# Side-chain preferences of a minibinder against a bacterial DUF3788 protein

A tyrosine on one strand of the target, a bacterial DUF3788 domain-containing protein, lay at the centre of the binding site, among other aromatic residues and bordered by lysine-rich loops. A 69-residue minibinder rested its third helix across this surface.

Target sequence: MEIRLLSEENVYPTNEVLEIILGESYVVFNEFIEIITNKNIGLGVEWRYYKDGKSWLCKVSLKKKTFFWLSVWDGYFKIGFYFAEKNSSEIENLDIANTIKEDFKVSKKIGKLIPLAISMNRKEQITDVLKIIEYKKNLK

Starting binder sequence: QEIIFKTLEEARAAIRKGSEESIIGIFKFLAKNFDEKDGELMSLYEEFLFRVIVFYQYEKVFEKLDKMN

A model of the two together, with the target as the first chain:
């Protein structure tokens, strides 16, 4: 059973709060955020609270283009990418873990988009996410 | 009591507010105006879908949409 955290509107997800919640996975989160916000990649991060789900969620974008959304769970964080069907077949050709590809193959289309989700708790997973970010960055 | 959204600003505000009763109206607006080359629209669509997946039982949303046809 998965438990989503950051449920209090009055408790902004500061680094202190995130360290407590993510525990050992905070090192992974912090390294990941530092890499993607570095000048070389330059993504921006924004936390938003949603009352209907009682949770803070993080939007990751560059200018007007959203790359993915991030949510915090007990002991890990989850990244959600969304791809149009025409851009989905090339995921199979990326040099990323087969488990990500297999999960994406069975991912259900919602409206006109197909979600690609990754649950993060180990540093070696960062490289695969960076490859997916680069793929989405190069889409028209 | 169907809520209808006519502008991007109205849909964005409803998504941020997070009312269950506006979900169908938001989905219809985004589907009708889908344009993968409009970065602001695509960002809003992804925000909505992420919220629906994370917060709501996906099947209940689709059941409501099917009953409207």
């Amino acid at each position: 059973m998965e438990i989503r955290l950051l449920s209090e509107e009055n408790v902004y997800p500061t680094n202190e709060v995130l360290e407590i919640i993510l525990g050992e996975s905070y090192v992974v989160f912090n390294e990941f955020i530092e890499i993607i916000t570095n000048k070389n990649i330059g993504l921006g991060v924004e936390w938003r609270y949603y009352k209907d789900g009682k949770s803070w969620l993080c939007k990751v974008s560059l200018k007007k283009k959203t790359f993915f959304w991030l949510s915090v769970w007990d002991g890990y964080f989850k990244i959600g990418f969304y791809f149009a069907e025409k851009n989905s077949s090339e995921i199979e050709n990326l040099d990323i873990a087969n488990t990500i590809k297999e999960d994406f193959k069975v991912s259900k289309k919602i409206g006109k988009l197909i979600p690609l989700a990754i649950s993060m708790n180990r540093k070696e997973q960062i490289t695969d996410v960076l490859k997916i970010i680069e793929y989405k960055k190069n889409l028209k | 009591q169907e809520i209808i959204f006519k502008t991007l600003e109205e849909a964005r505000a409803a998504i941020r507010k997070g009312s269950e009763e506006s979900i169908i109206g938001i989905f219809k607006f985004l589907a009708k105006n889908f344009d993968e080359k409009d970065g602001e629209l695509m960002s809003l669509y992804e925000e909505f879908l992420f919220r629906v997946i994370v917060f709501y039982q996906y099947e209940k949303v689709f059941e409501k949409l099917d009953k409207m046809n």

All structures were modelled, and every effect on binding was calculated rather than measured. Each mutant was made from, and compared with, the working design, meaning the best binder up to that point.

## The lysine-rich rim

Binder E40, on helix 3, lay against target K64 and formed a salt bridge with it. E40→D left predicted affinity essentially unchanged and was not kept. The shorter aspartate lost the packing but preserved the bridge, suggesting that either acid could serve.

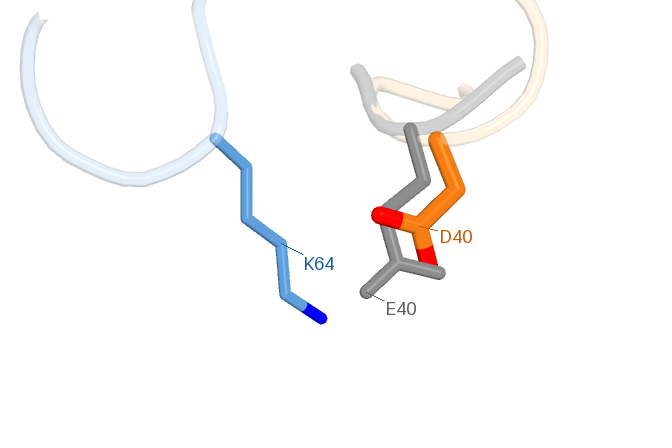
Binder E40→D beside target K64, with the old side chain in gray, the new one in orange and the target in blue. The close-ups each come from a single predicted structure, whose polar contacts are dashed; only those that persist from model to model count as bonds in the text.

D66→I altered a binder residue on helix 4 that had no lasting contact with the target. The mutant ranked far higher and became the working design. The isoleucine only grazed target I110, but binder N69 gained hydrogen bonds to the backbone of target K109 and G111, while binder R16 came near the like charge of target K59. A nonpolar residue may have helped the binder's end settle against the target loop.

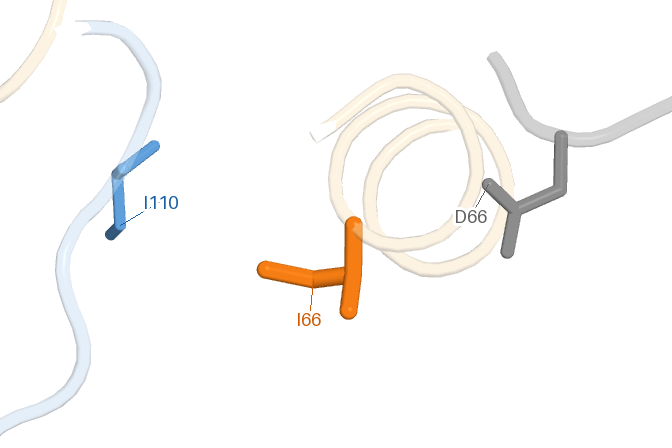
D66→I and target I110, with the old binder superimposed on the new pose.

In a binder loop, E36 both leaned on target K86 and paired with its charge. With E36→D, predicted affinity was much lower. The salt bridge survived without the packing, so glutamate's extra reach may have allowed a better geometry for the pair.

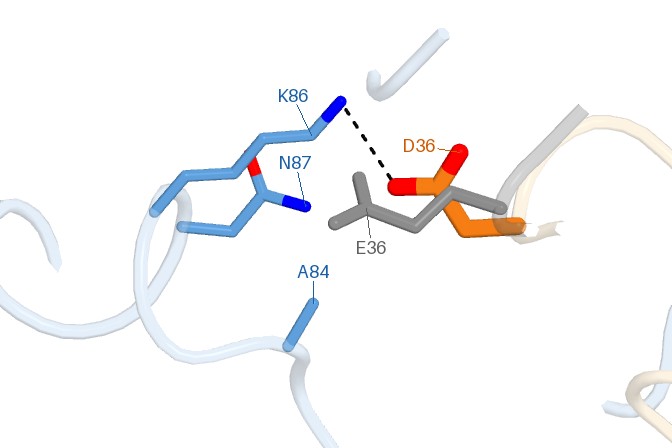
E36→D with target A84, K86 and N87.

## Around target Y50

R51→N replaced a helix 3 arginine that rested on target Y50 and made a salt bridge with target D52. The mutant ranked about level and was set aside. Asparagine kept the Y50 contact but not the bridge, and binder Y56 lost its hydrogen bond to D52. New hydrogen bonds to D52 from binder K17 and S19 perhaps compensated. Binder E36 also stopped packing against target K86, so that contact alone seemed dispensable.

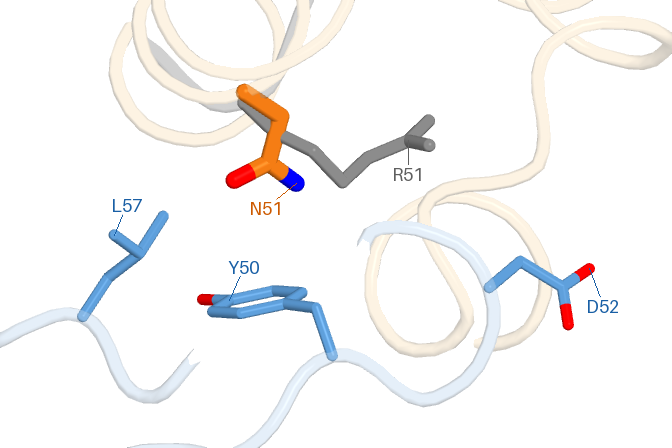
R51→N with target Y50, D52 and L57.

One helical turn away, binder E47 formed a salt bridge with target R48, hydrogen-bonded to target Y50, and lay against both Y50 and target W69. E47→D ranked far lower. No reliable pose emerged, leaving the new contacts unknown; plausibly, the shorter acid could not reach these partners together.

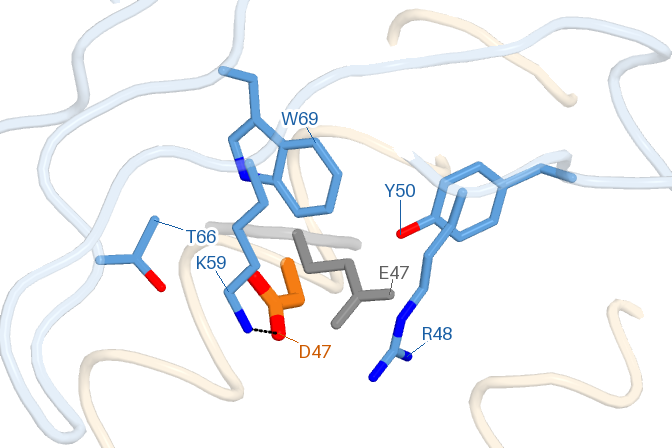
E47→D among target R48, Y50, K59, T66 and W69.

## The periphery of the site

The binder's terminal residue, N69, hydrogen-bonded to the backbone of target K109 and G111. Predicted affinity held steady after N69→V, and asparagine was retained. Valine made no persistent contact, which suggested that those hydrogen bonds contributed little and were unlikely to explain the gain from D66→I.

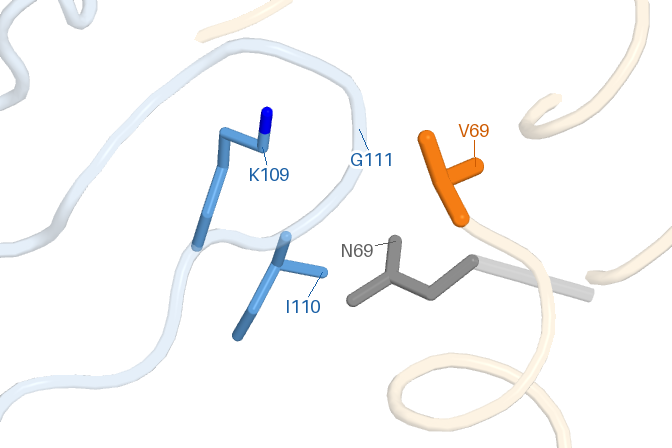
N69→V beside target K109, I110 and G111.

K37→S shortened a binder loop lysine that only brushed target K140. This mutant ranked far below the working design. Serine had no stable target partner, and so small a change in contacts did not explain the result.

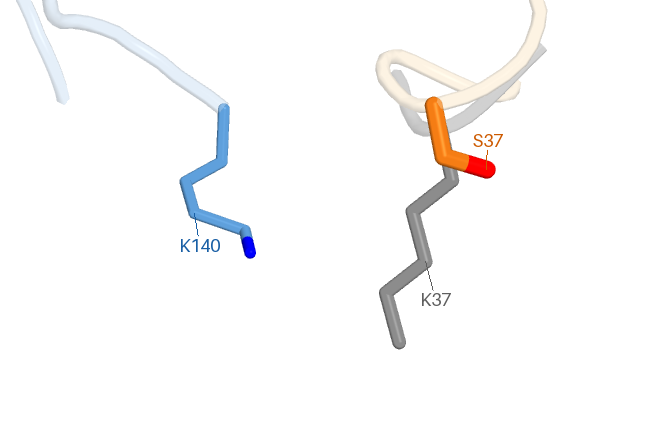
K37→S near target K140.

## The strands and their flanking loops

Binder V54, on helix 3, sat against target R4 and hydrogen-bonded to it through its own backbone. V54→W gave a much lower predicted affinity. Tryptophan left R4 for target L57, S71 and W73, and binder F50 lost contact with target L70. The bulky ring probably disturbed the seating of the helix, despite a new hydrogen bond from binder S43 to target K59.

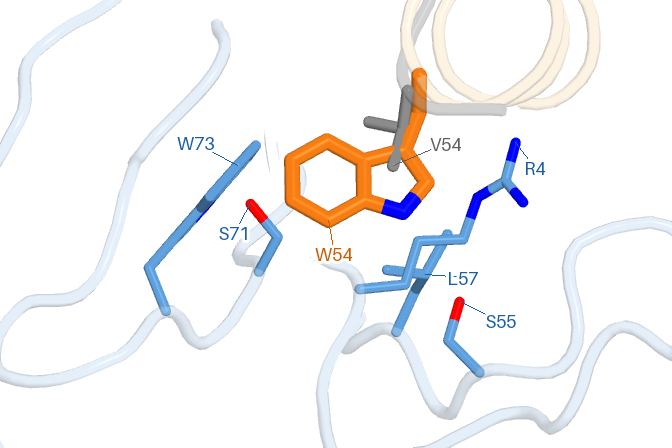
V54→W with target R4, S55, L57, S71 and W73.

E36→Q exchanged the binder glutamate that packed and paired with target K86 for a neutral amide of similar length. It ranked far lower. Glutamine kept the packing without the salt bridge; binder F50 lost its contact with target S71 and its backbone hydrogen bond to target Y82, the central tyrosine, while binder Y45 gained contacts with target G111. Together with E36→D, this implied that the position needed both charge and length.

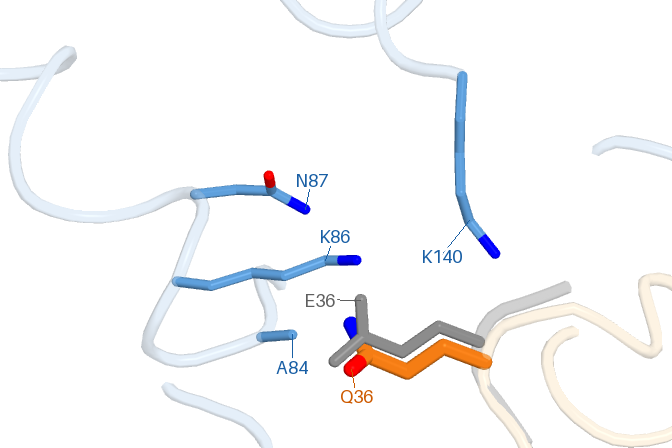
E36→Q with target A84, K86, N87 and K140.

K37→D reversed the charge of the binder lysine that skimmed target K140. Predicted affinity was far lower. Aspartate found no steady partner, although binder F55 gained contact with target D52. The contacts again offered no explanation, but the serine and aspartate results together hinted that lysine supported the binder's own loop or charge balance.

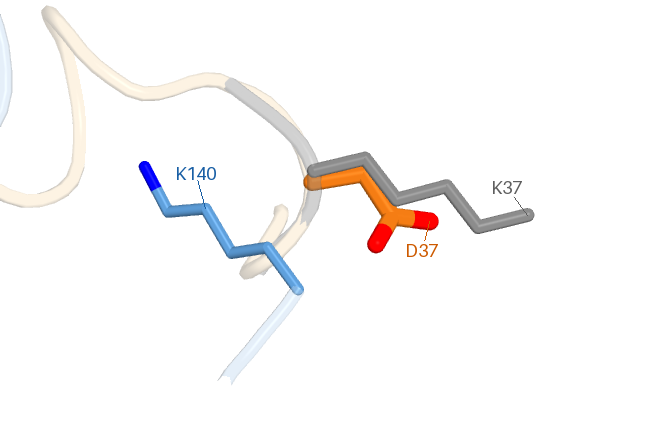
K37→D near target K140.

Binder E46, on helix 3, lay against target Y82 and formed a salt bridge with target K136. The E46→W mutant ranked much lower. Its placement was too uncertain to assign contacts, but tryptophan could not have made the bridge and may have been too large for the space.

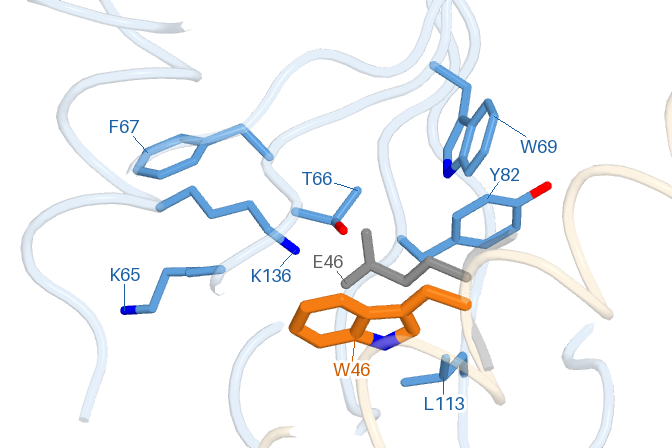
E46→W among target K65, T66, F67, W69, Y82, L113 and K136.

## The target loops bearing K64 and D52

G39→Y added a side chain early in helix 3, where the binder's glycine scarcely met target K64. Predicted affinity was higher, and the mutation joined D66→I in the working design. Tyrosine packed against target K64 and K65, probably using the nonpolar stems of lysines that glycine had left uncovered.

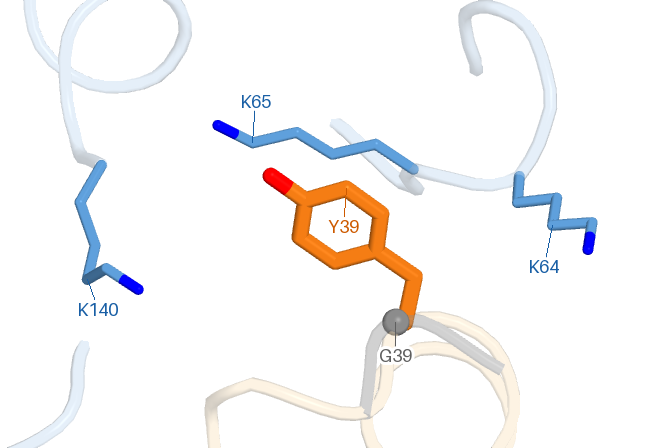
G39→Y with target K64, K65 and K140.

Binder R16, in a loop, pressed on target R48, with its positive charge close to those of R48 and target K59. R16→G ranked higher and was carried forward. Glycine made only glancing contact with target D52. Elsewhere, binder E36 gained a hydrogen bond to target N87 and binder E40 a salt bridge with target K64, while binder S43 traded hydrogen bonds to the target backbone for one to K59. Relief of charge repulsion was the likely cause, although these rearrangements may have contributed.

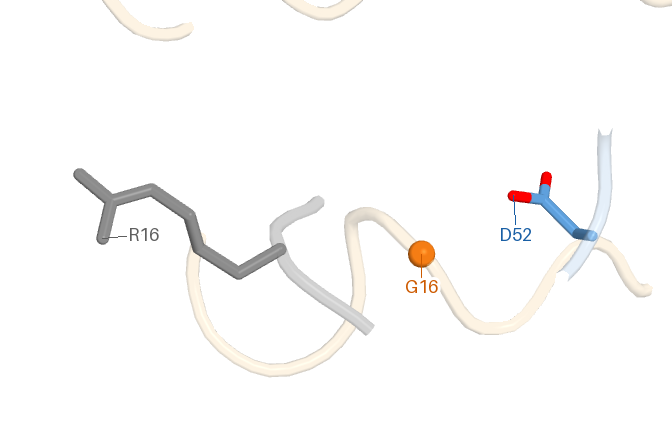
R16→G and target D52, with the old binder superimposed on the new pose.

F55→W enlarged a binder ring on helix 3 that nestled among target R4, Y50, G53, S55 and L57. The result was a far lower predicted affinity. Of those partners, tryptophan retained only G53, and binder E40 lost its bridge to target K64. The pocket apparently suited a phenyl ring but not the larger indole.

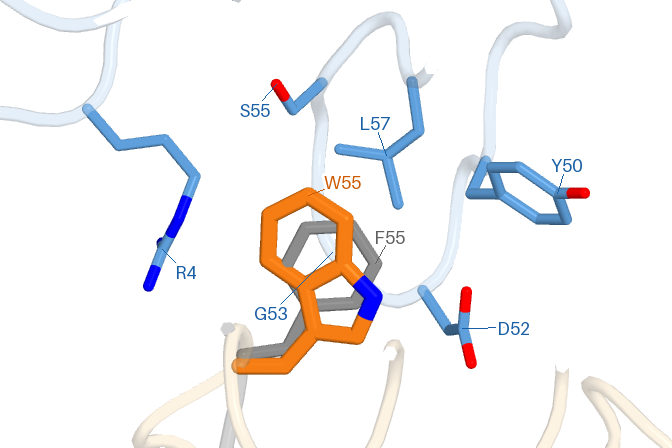
F55→W among target R4, Y50, D52, G53, S55 and L57.

E40→D was also made in the updated working design, where binder E40 formed a salt bridge with target K64. The ranking hardly moved, and glutamate stayed. Aspartate held the bridge and packed against the lysine, again suggesting that length mattered little here.

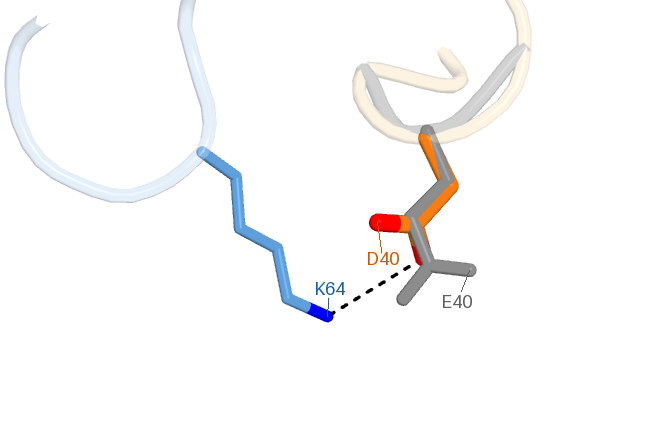
E40→D beside target K64.

Y39→T put a small, branched residue in place of the binder tyrosine lying along target K64 and K65. Predicted affinity was about the same, and tyrosine remained. Threonine contacted the same lysines, although binder S43 lost its hydrogen bond to target K59. The position seemed to benefit from a side chain without requiring an aromatic one.

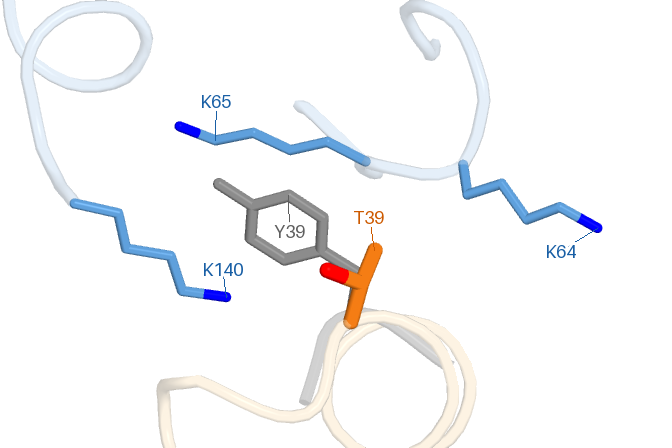
Y39→T with target K64, K65 and K140.

## The interface as a whole

The best design combined D66→I, G39→Y and R16→G. It ranked far higher than the starting binder, and its interface was predicted with confidence.

Final binder sequence: QEIIFKTLEEARAAIGKGSEESIIGIFKFLAKNFDEKDYELMSLYEEFLFRVIVFYQYEKVFEKLIKMN

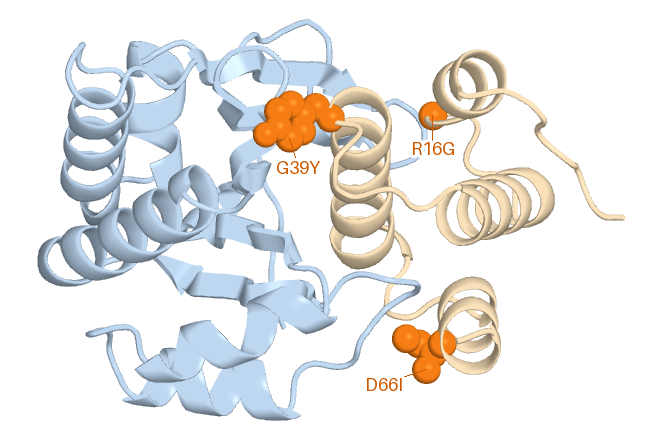
The final complex, with the target in pale blue, the binder in pale orange and the side chains that differ from the start as orange spheres.

The predictions favored a binder anchored by a closely fitted helix 3. Its glutamates E46 and E47 paired with target K136 and R48, respectively, its compact V54 met target R4, and its F55 filled the pocket beside target Y50. Binder Y45, L49, F50 and I53 covered target Y82, the neighbouring strands and the loop around target L113, although none was tested by mutation. In the preceding binder loop, the predictions preferred glutamate at 36 and, for unclear reasons, lysine at 37.

At the binder's edges, they favored nonpolar isoleucine at 66, a side chain at 39 able to lie along the target's lysines, and glycine over arginine at 16, near the target's positive charges. Binder positions 40, 51 and 69 tolerated the replacements tried. The changes to avoid, judged by predicted affinity, were shortening E36 or E47, neutralizing E36, replacing K37 with serine or aspartate, and placing tryptophan at 46, 54 or 55.